The target was a phage protein from Bacillales, or possibly a single domain of one, and the binder was a nanobody of 125 residues.

Target sequence: MERNELWKLRKGWIAGYTEDRELIRRVKRYKKNWHIIADYIKNGRLIGVHFKIPIEQRRAAERMFNTRLSNF

Starting nanobody: QVQLVESGGGSVQAGGSLRLSCAASGQISSVNLLGWFRQAPGKEREGVAALNRRTGILYYADSVKGRFTVSLDNAKNTVYLQMNSLKPEDTALYYCAAGSGPFPRGLEKEGYNYWGQGTQVTVSA

The site lay mostly on the target's strands, taking in the segment from I36 to K42 and a neighbouring face bearing E5, W7, R10 and Y17. Numbering is sequential along each chain, with no antibody scheme. All structures and outcomes here were computed, and none was measured.

In the starting model, the binder's L58, Y60 and D62 made backbone hydrogen bonds with the target's I41, D39 and I37, while CDR3 lay against the target's W7, Y17 and Y40. Each candidate was compared with its parent, the best design up to that point. Mutations always refer to the binder.

The first candidate combined I57W in CDR2 with F103Y and P104R in CDR3. I57 had rested on the target's K42 and I47, F103 on Y17 and Y40, and P104 on E5, W7, Y17 and Y40. The set was predicted to impair binding severely, and no reliable pose emerged. A long, charged arginine may have suited the aromatic patch poorly, but the mutations could not be separated.

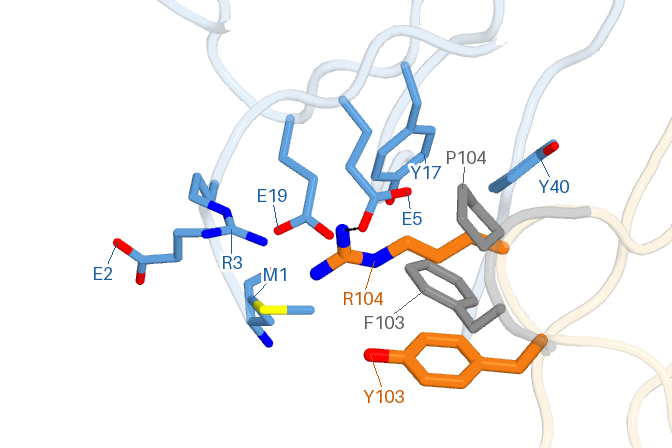
P104R and F103Y near the target's E5, Y17 and Y40, with old side chains in gray, new ones in orange and target residues in blue. Only one of the repeated predictions is pictured each time, with dashes for its possible hydrogen bonds; the description keeps to bonds found in a majority of the models.

Next came T55L, S100N and K109I. In CDR2, T55 had only grazed the target's K42, and neither CDR3 residue had held a lasting contact. Together they were predicted to improve binding, and this candidate became the parent. L55 formed a backbone hydrogen bond to K42, while N100 and I109 stayed uninvolved. A better-seated CDR2 was plausible, though no single mutation could take the credit.

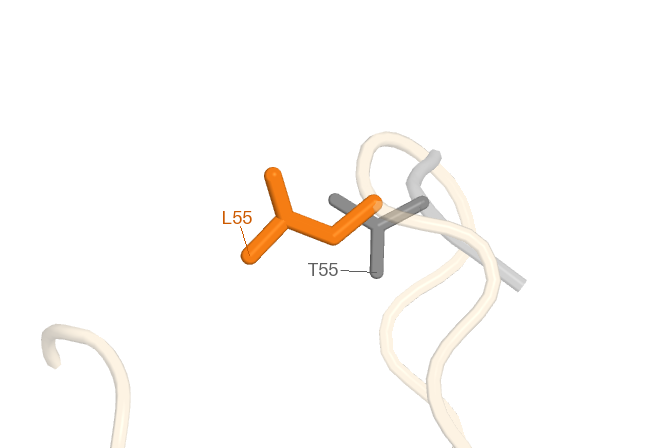
T55L, with no target residue near enough to be drawn.

P104I replaced the proline that lay on the target's E5, W7, Y17 and Y40 and whose backbone hydrogen-bonded to Y40. It was predicted to boost binding and was carried forward. Isoleucine kept the hydrogen bond and packed against E5, W7, Y17 and now F72, probably fitting the aromatic patch better. The gain came although binder F103 left Y40 and R105 lost a salt bridge to E5.

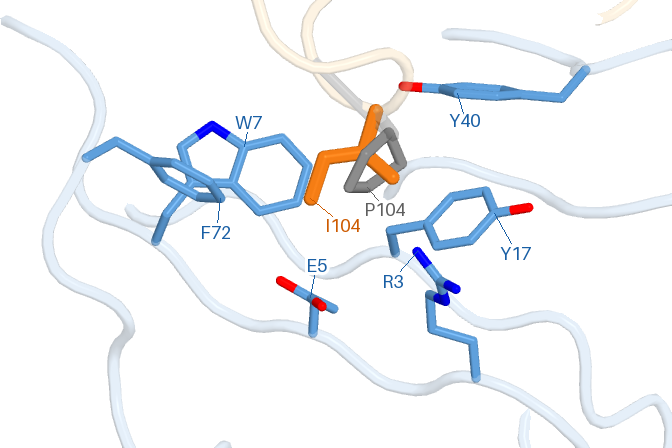
P104I among the target's E5, W7, Y17, Y40 and F72.

G56A, L58P and I104F followed. G56 had brushed the target's I41, K42 and N43, L58 had paired backbones with I41, and I104 had occupied the aromatic patch. This combination was predicted to diminish binding sharply, leaving no dependable complex. Proline lacks the amide hydrogen used in strand pairing, and phenylalanine may have crowded the patch.

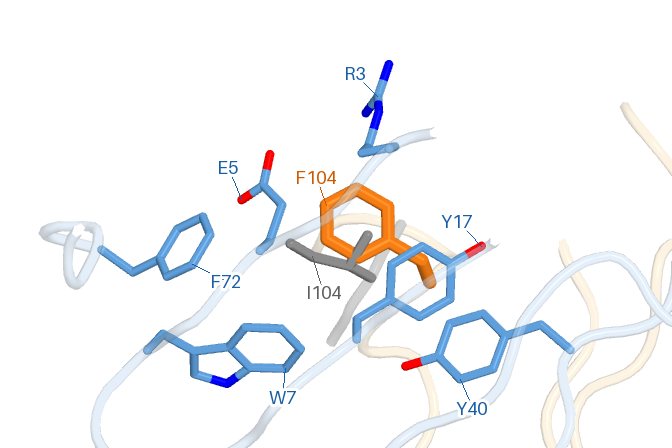
I104F laid onto the parent's pose, beside the target's W7, Y17, Y40 and F72.

Another candidate carried L55D, I104L and R105T. L55 had bonded to the target's K42, I104 had sat among the aromatic rings, and R105 had leaned on W7 and F72. Binding was predicted to be greatly impaired, and the model found no convincing placement. A short threonine might have left W7 and F72 uncovered, though either accompanying mutation could have been responsible.

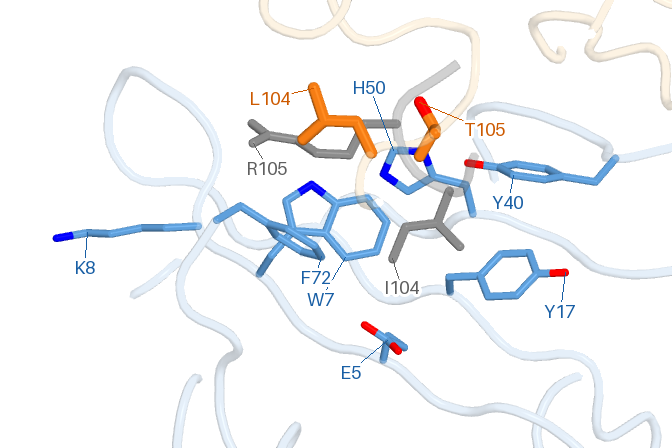
I104L and R105T laid onto the parent's pose, near the target's W7, Y17, Y40 and F72.

I104V removed one carbon from the side chain touching the target's E5, W7, Y17 and F72. The change was predicted to improve binding, giving a new parent. Valine retained the aromatic contacts and the backbone bond to Y40 but no longer reached E5, and binder D62 came away from I36. A compact, beta-branched residue apparently filled the space well enough.

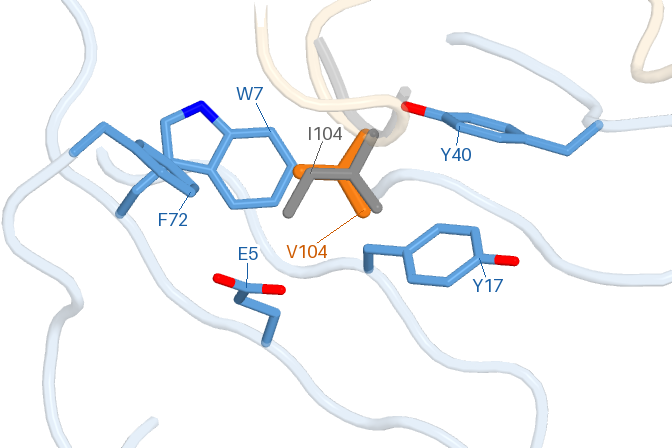
I104V with the target's E5, W7, Y17, Y40 and F72.

E108W changed a CDR3 glutamate that hydrogen-bonded to the target's W7 and lay against W7 and L9. It was predicted to diminish binding strongly. Tryptophan packed on L9, I37 and H50 but abandoned W7, while binder P102 and V104 both lost F72. The added hydrophobic surface seemingly could not make up for the missing bond and a shifted loop.

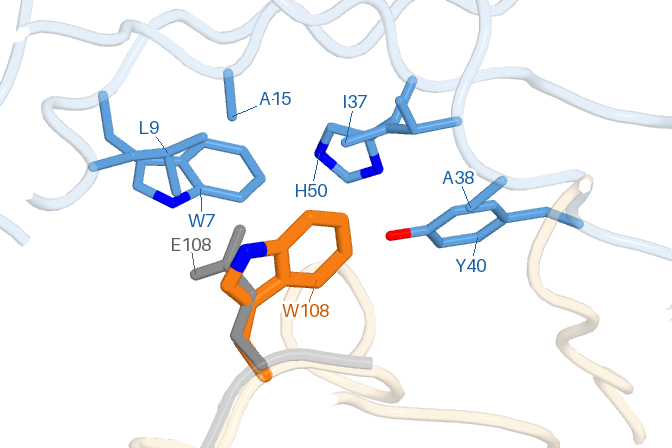
E108W near the target's W7, L9, I37 and H50.

G56V added a side chain where glycine had skimmed the target's I41, K42 and N43. This was predicted to impair binding. Valine made only glancing contact with I41 and K42, so it gained little and may have strained a turn suited to glycine.

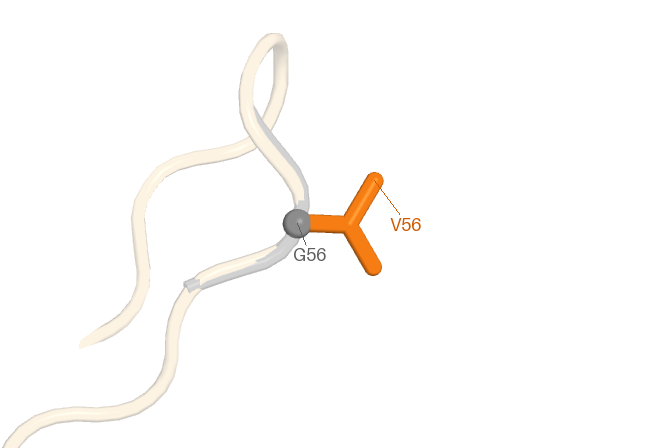
G56V, with no target residue within drawing range.

L58I altered the residue whose backbone paired with the target's I41. Predicted binding was essentially unchanged, and the parent was kept. The hydrogen bond persisted, as expected for a main-chain contact after a conservative swap.

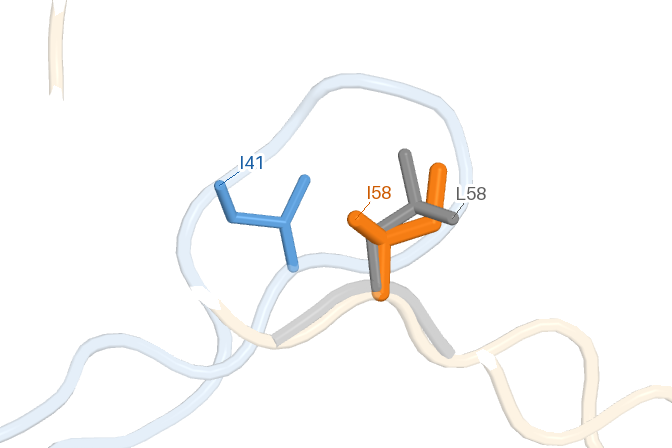
L58I beside the target's I41.

L58I was then joined by L55Y and P102F. The leucines had made backbone bonds to the target's I41 and K42, and P102 in CDR3 had rested on F72. The trio was predicted to diminish binding drastically, with no trustworthy pose. Since L58I alone had been neutral, suspicion fell on the bulky new aromatics.

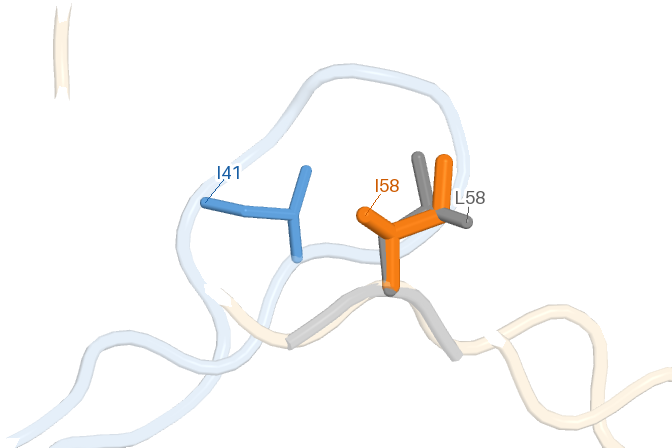
The L58I mutation of this candidate, next to the target's I41.

I57V, L58F and L107Y were tried together. In the parent, I57 touched the target's Y40 and I47, L58 paired with I41, and L107 in CDR3 just reached A38. They were predicted to impair binding heavily. Yet V57 added K42, F58 kept the backbone bond, and Y107 packed on I37 and A38. The contacts did not explain the loss.

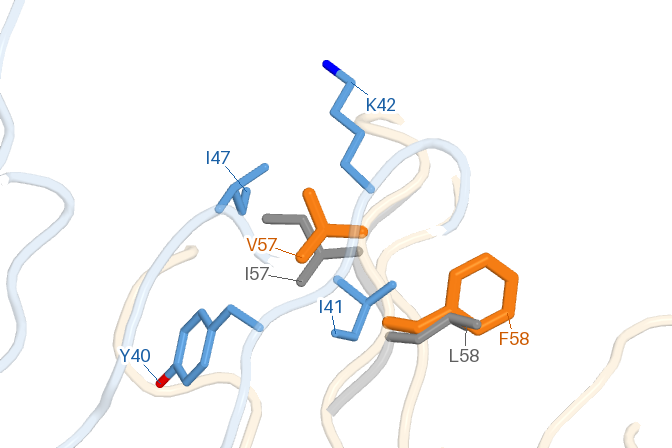
I57V and L58F with the target's Y40, I41, K42 and I47.

L55F enlarged the residue whose backbone bonded to the target's K42. It was predicted to diminish binding. The bond survived and the ring found no new partner, leaving the cause unclear.

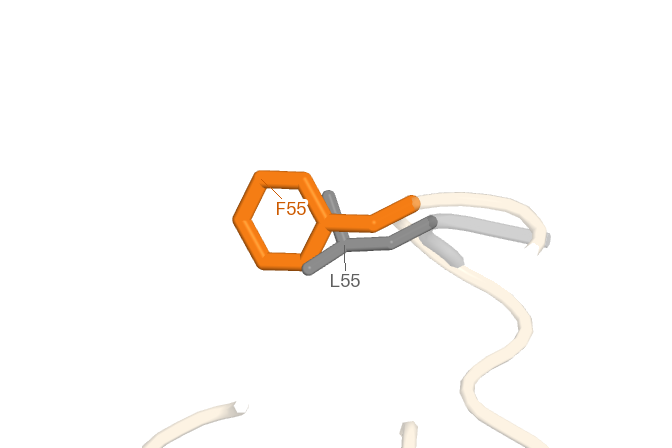
L55F, with no target residue close enough to appear.

V104L lengthened the side chain nestled against the target's W7, Y17 and F72. The model predicted markedly impaired binding. Leucine kept those contacts and the Y40 bond and also reached E5, but binder F103 lost Y17. Isoleucine, of equal size, had fared well here, which suggested that branching close to the backbone mattered more than volume.

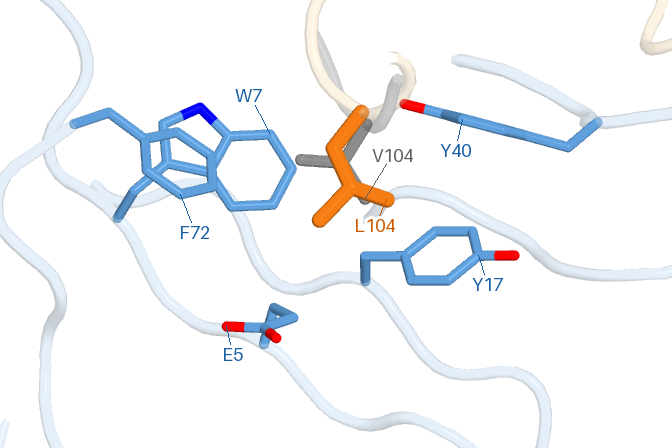
V104L among the target's E5, W7, Y17, Y40 and F72.

E110W replaced the CDR3 glutamate that formed a salt bridge with the target's R10. Binding was predicted to diminish substantially. Tryptophan found no stable contact, binder E44 stopped packing on K11, and V104 lost F72. The charge pair had probably helped anchor this end of the loop.

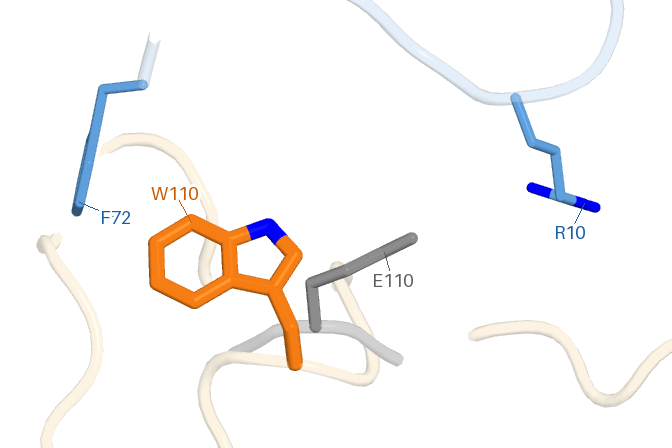
E110W near the target's R10 and F72.

P102S exchanged the proline lying on the target's F72. It was predicted to impair binding considerably. Serine still touched F72, so the contacts offered little explanation; proline's rigidity may have held CDR3 in shape.

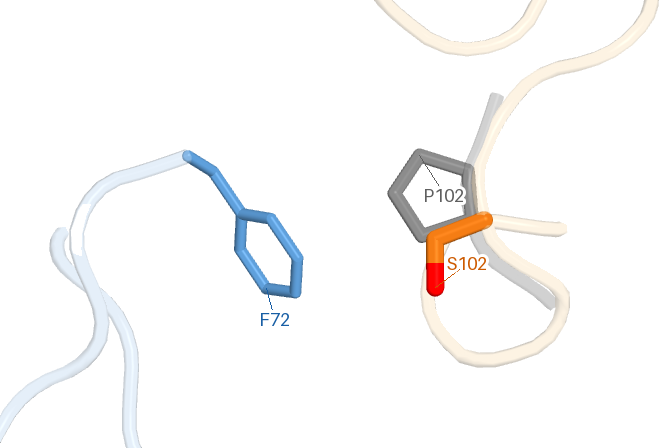
P102S beside the target's F72.

G56A, Y59F and E108V came as a set. G56 had lain lightly against the target's I41 to N43, Y59 in CDR2 had packed on Y40, and E108 had hydrogen-bonded to W7. The candidate was predicted to diminish binding steeply and had no credible pose. Valine could not supply glutamate's hydrogen bond, although the other mutations may have contributed.

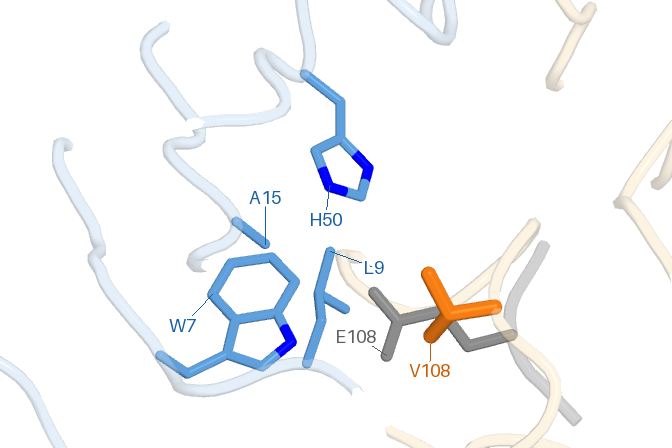
E108V near the target's W7, L9, A15 and H50.

E108K reversed the charge of the residue touching the target's W7 and L9. This was predicted to impair binding severely, and no settled complex was obtained. Like tryptophan and valine, lysine has no side-chain acceptor for the indole NH of W7, a likely common cause.

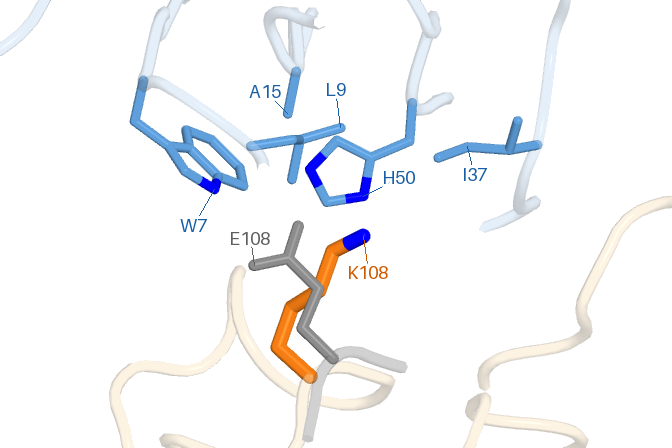
E108K with the target's W7, L9, I37 and H50.

I57D put a charge where isoleucine had packed on the target's Y40 and I47. It was predicted to diminish binding greatly. Aspartate gained a hydrogen bond to Y40 and a salt bridge with K42 but gave up I47. Binder L55 also lost its bond to K42, and F103 left R3 and Y17. The new polar contacts probably did not repay the lost hydrophobic packing.

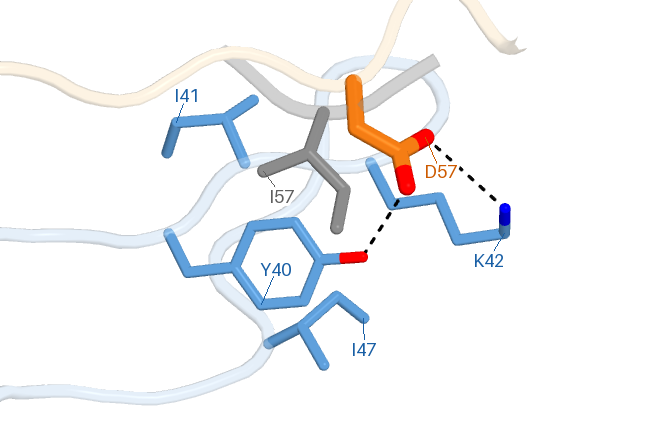
I57D among the target's Y40, I41, K42 and I47.

The best design overall carried T55L, S100N, P104V and K109I. It was predicted to improve binding greatly over the starting nanobody, with a confidently modelled interface.

Final nanobody: QVQLVESGGGSVQAGGSLRLSCAASGQISSVNLLGWFRQAPGKEREGVAALNRRLGILYYADSVKGRFTVSLDNAKNTVYLQMNSLKPEDTALYYCAAGNGPFVRGLEIEGYNYWGQGTQVTVSA

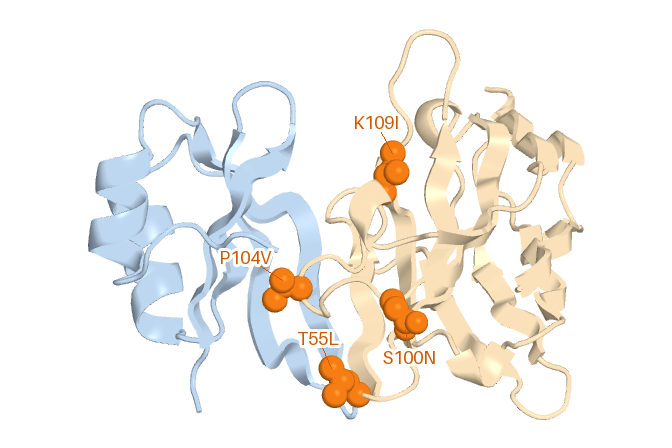
The final complex, with the target in pale blue, the binder in pale orange and side chains that differ from the start as orange spheres.

Against this target, the predictions favored a binder that paired backbones with the I37 to K42 strand through its residues 55, 58, 60 and 62, and covered the W7, Y17 and F72 patch with CDR3. Position 104 did best with a small, beta-branched hydrophobic residue, valine ahead of isoleucine, supported by proline at 102. Glutamate was preferred at 108, to hydrogen-bond with the target's W7, and at 110, to pair with R10. In CDR2, the preferences were leucine over phenylalanine at 55, glycine at 56, isoleucine at 57 against the target's Y40 and I47, and leucine or isoleucine at 58. The framework salt bridges, binder E44 to target K11 and binder K65 to target D39, remained but were never tested by mutation.

The predictions disfavored leucine at 104, serine at 102, aspartate at 57 and loss of either CDR3 glutamate. Every candidate that introduced an aromatic ring in place of another kind of side chain fell below its parent, even when it gained contacts.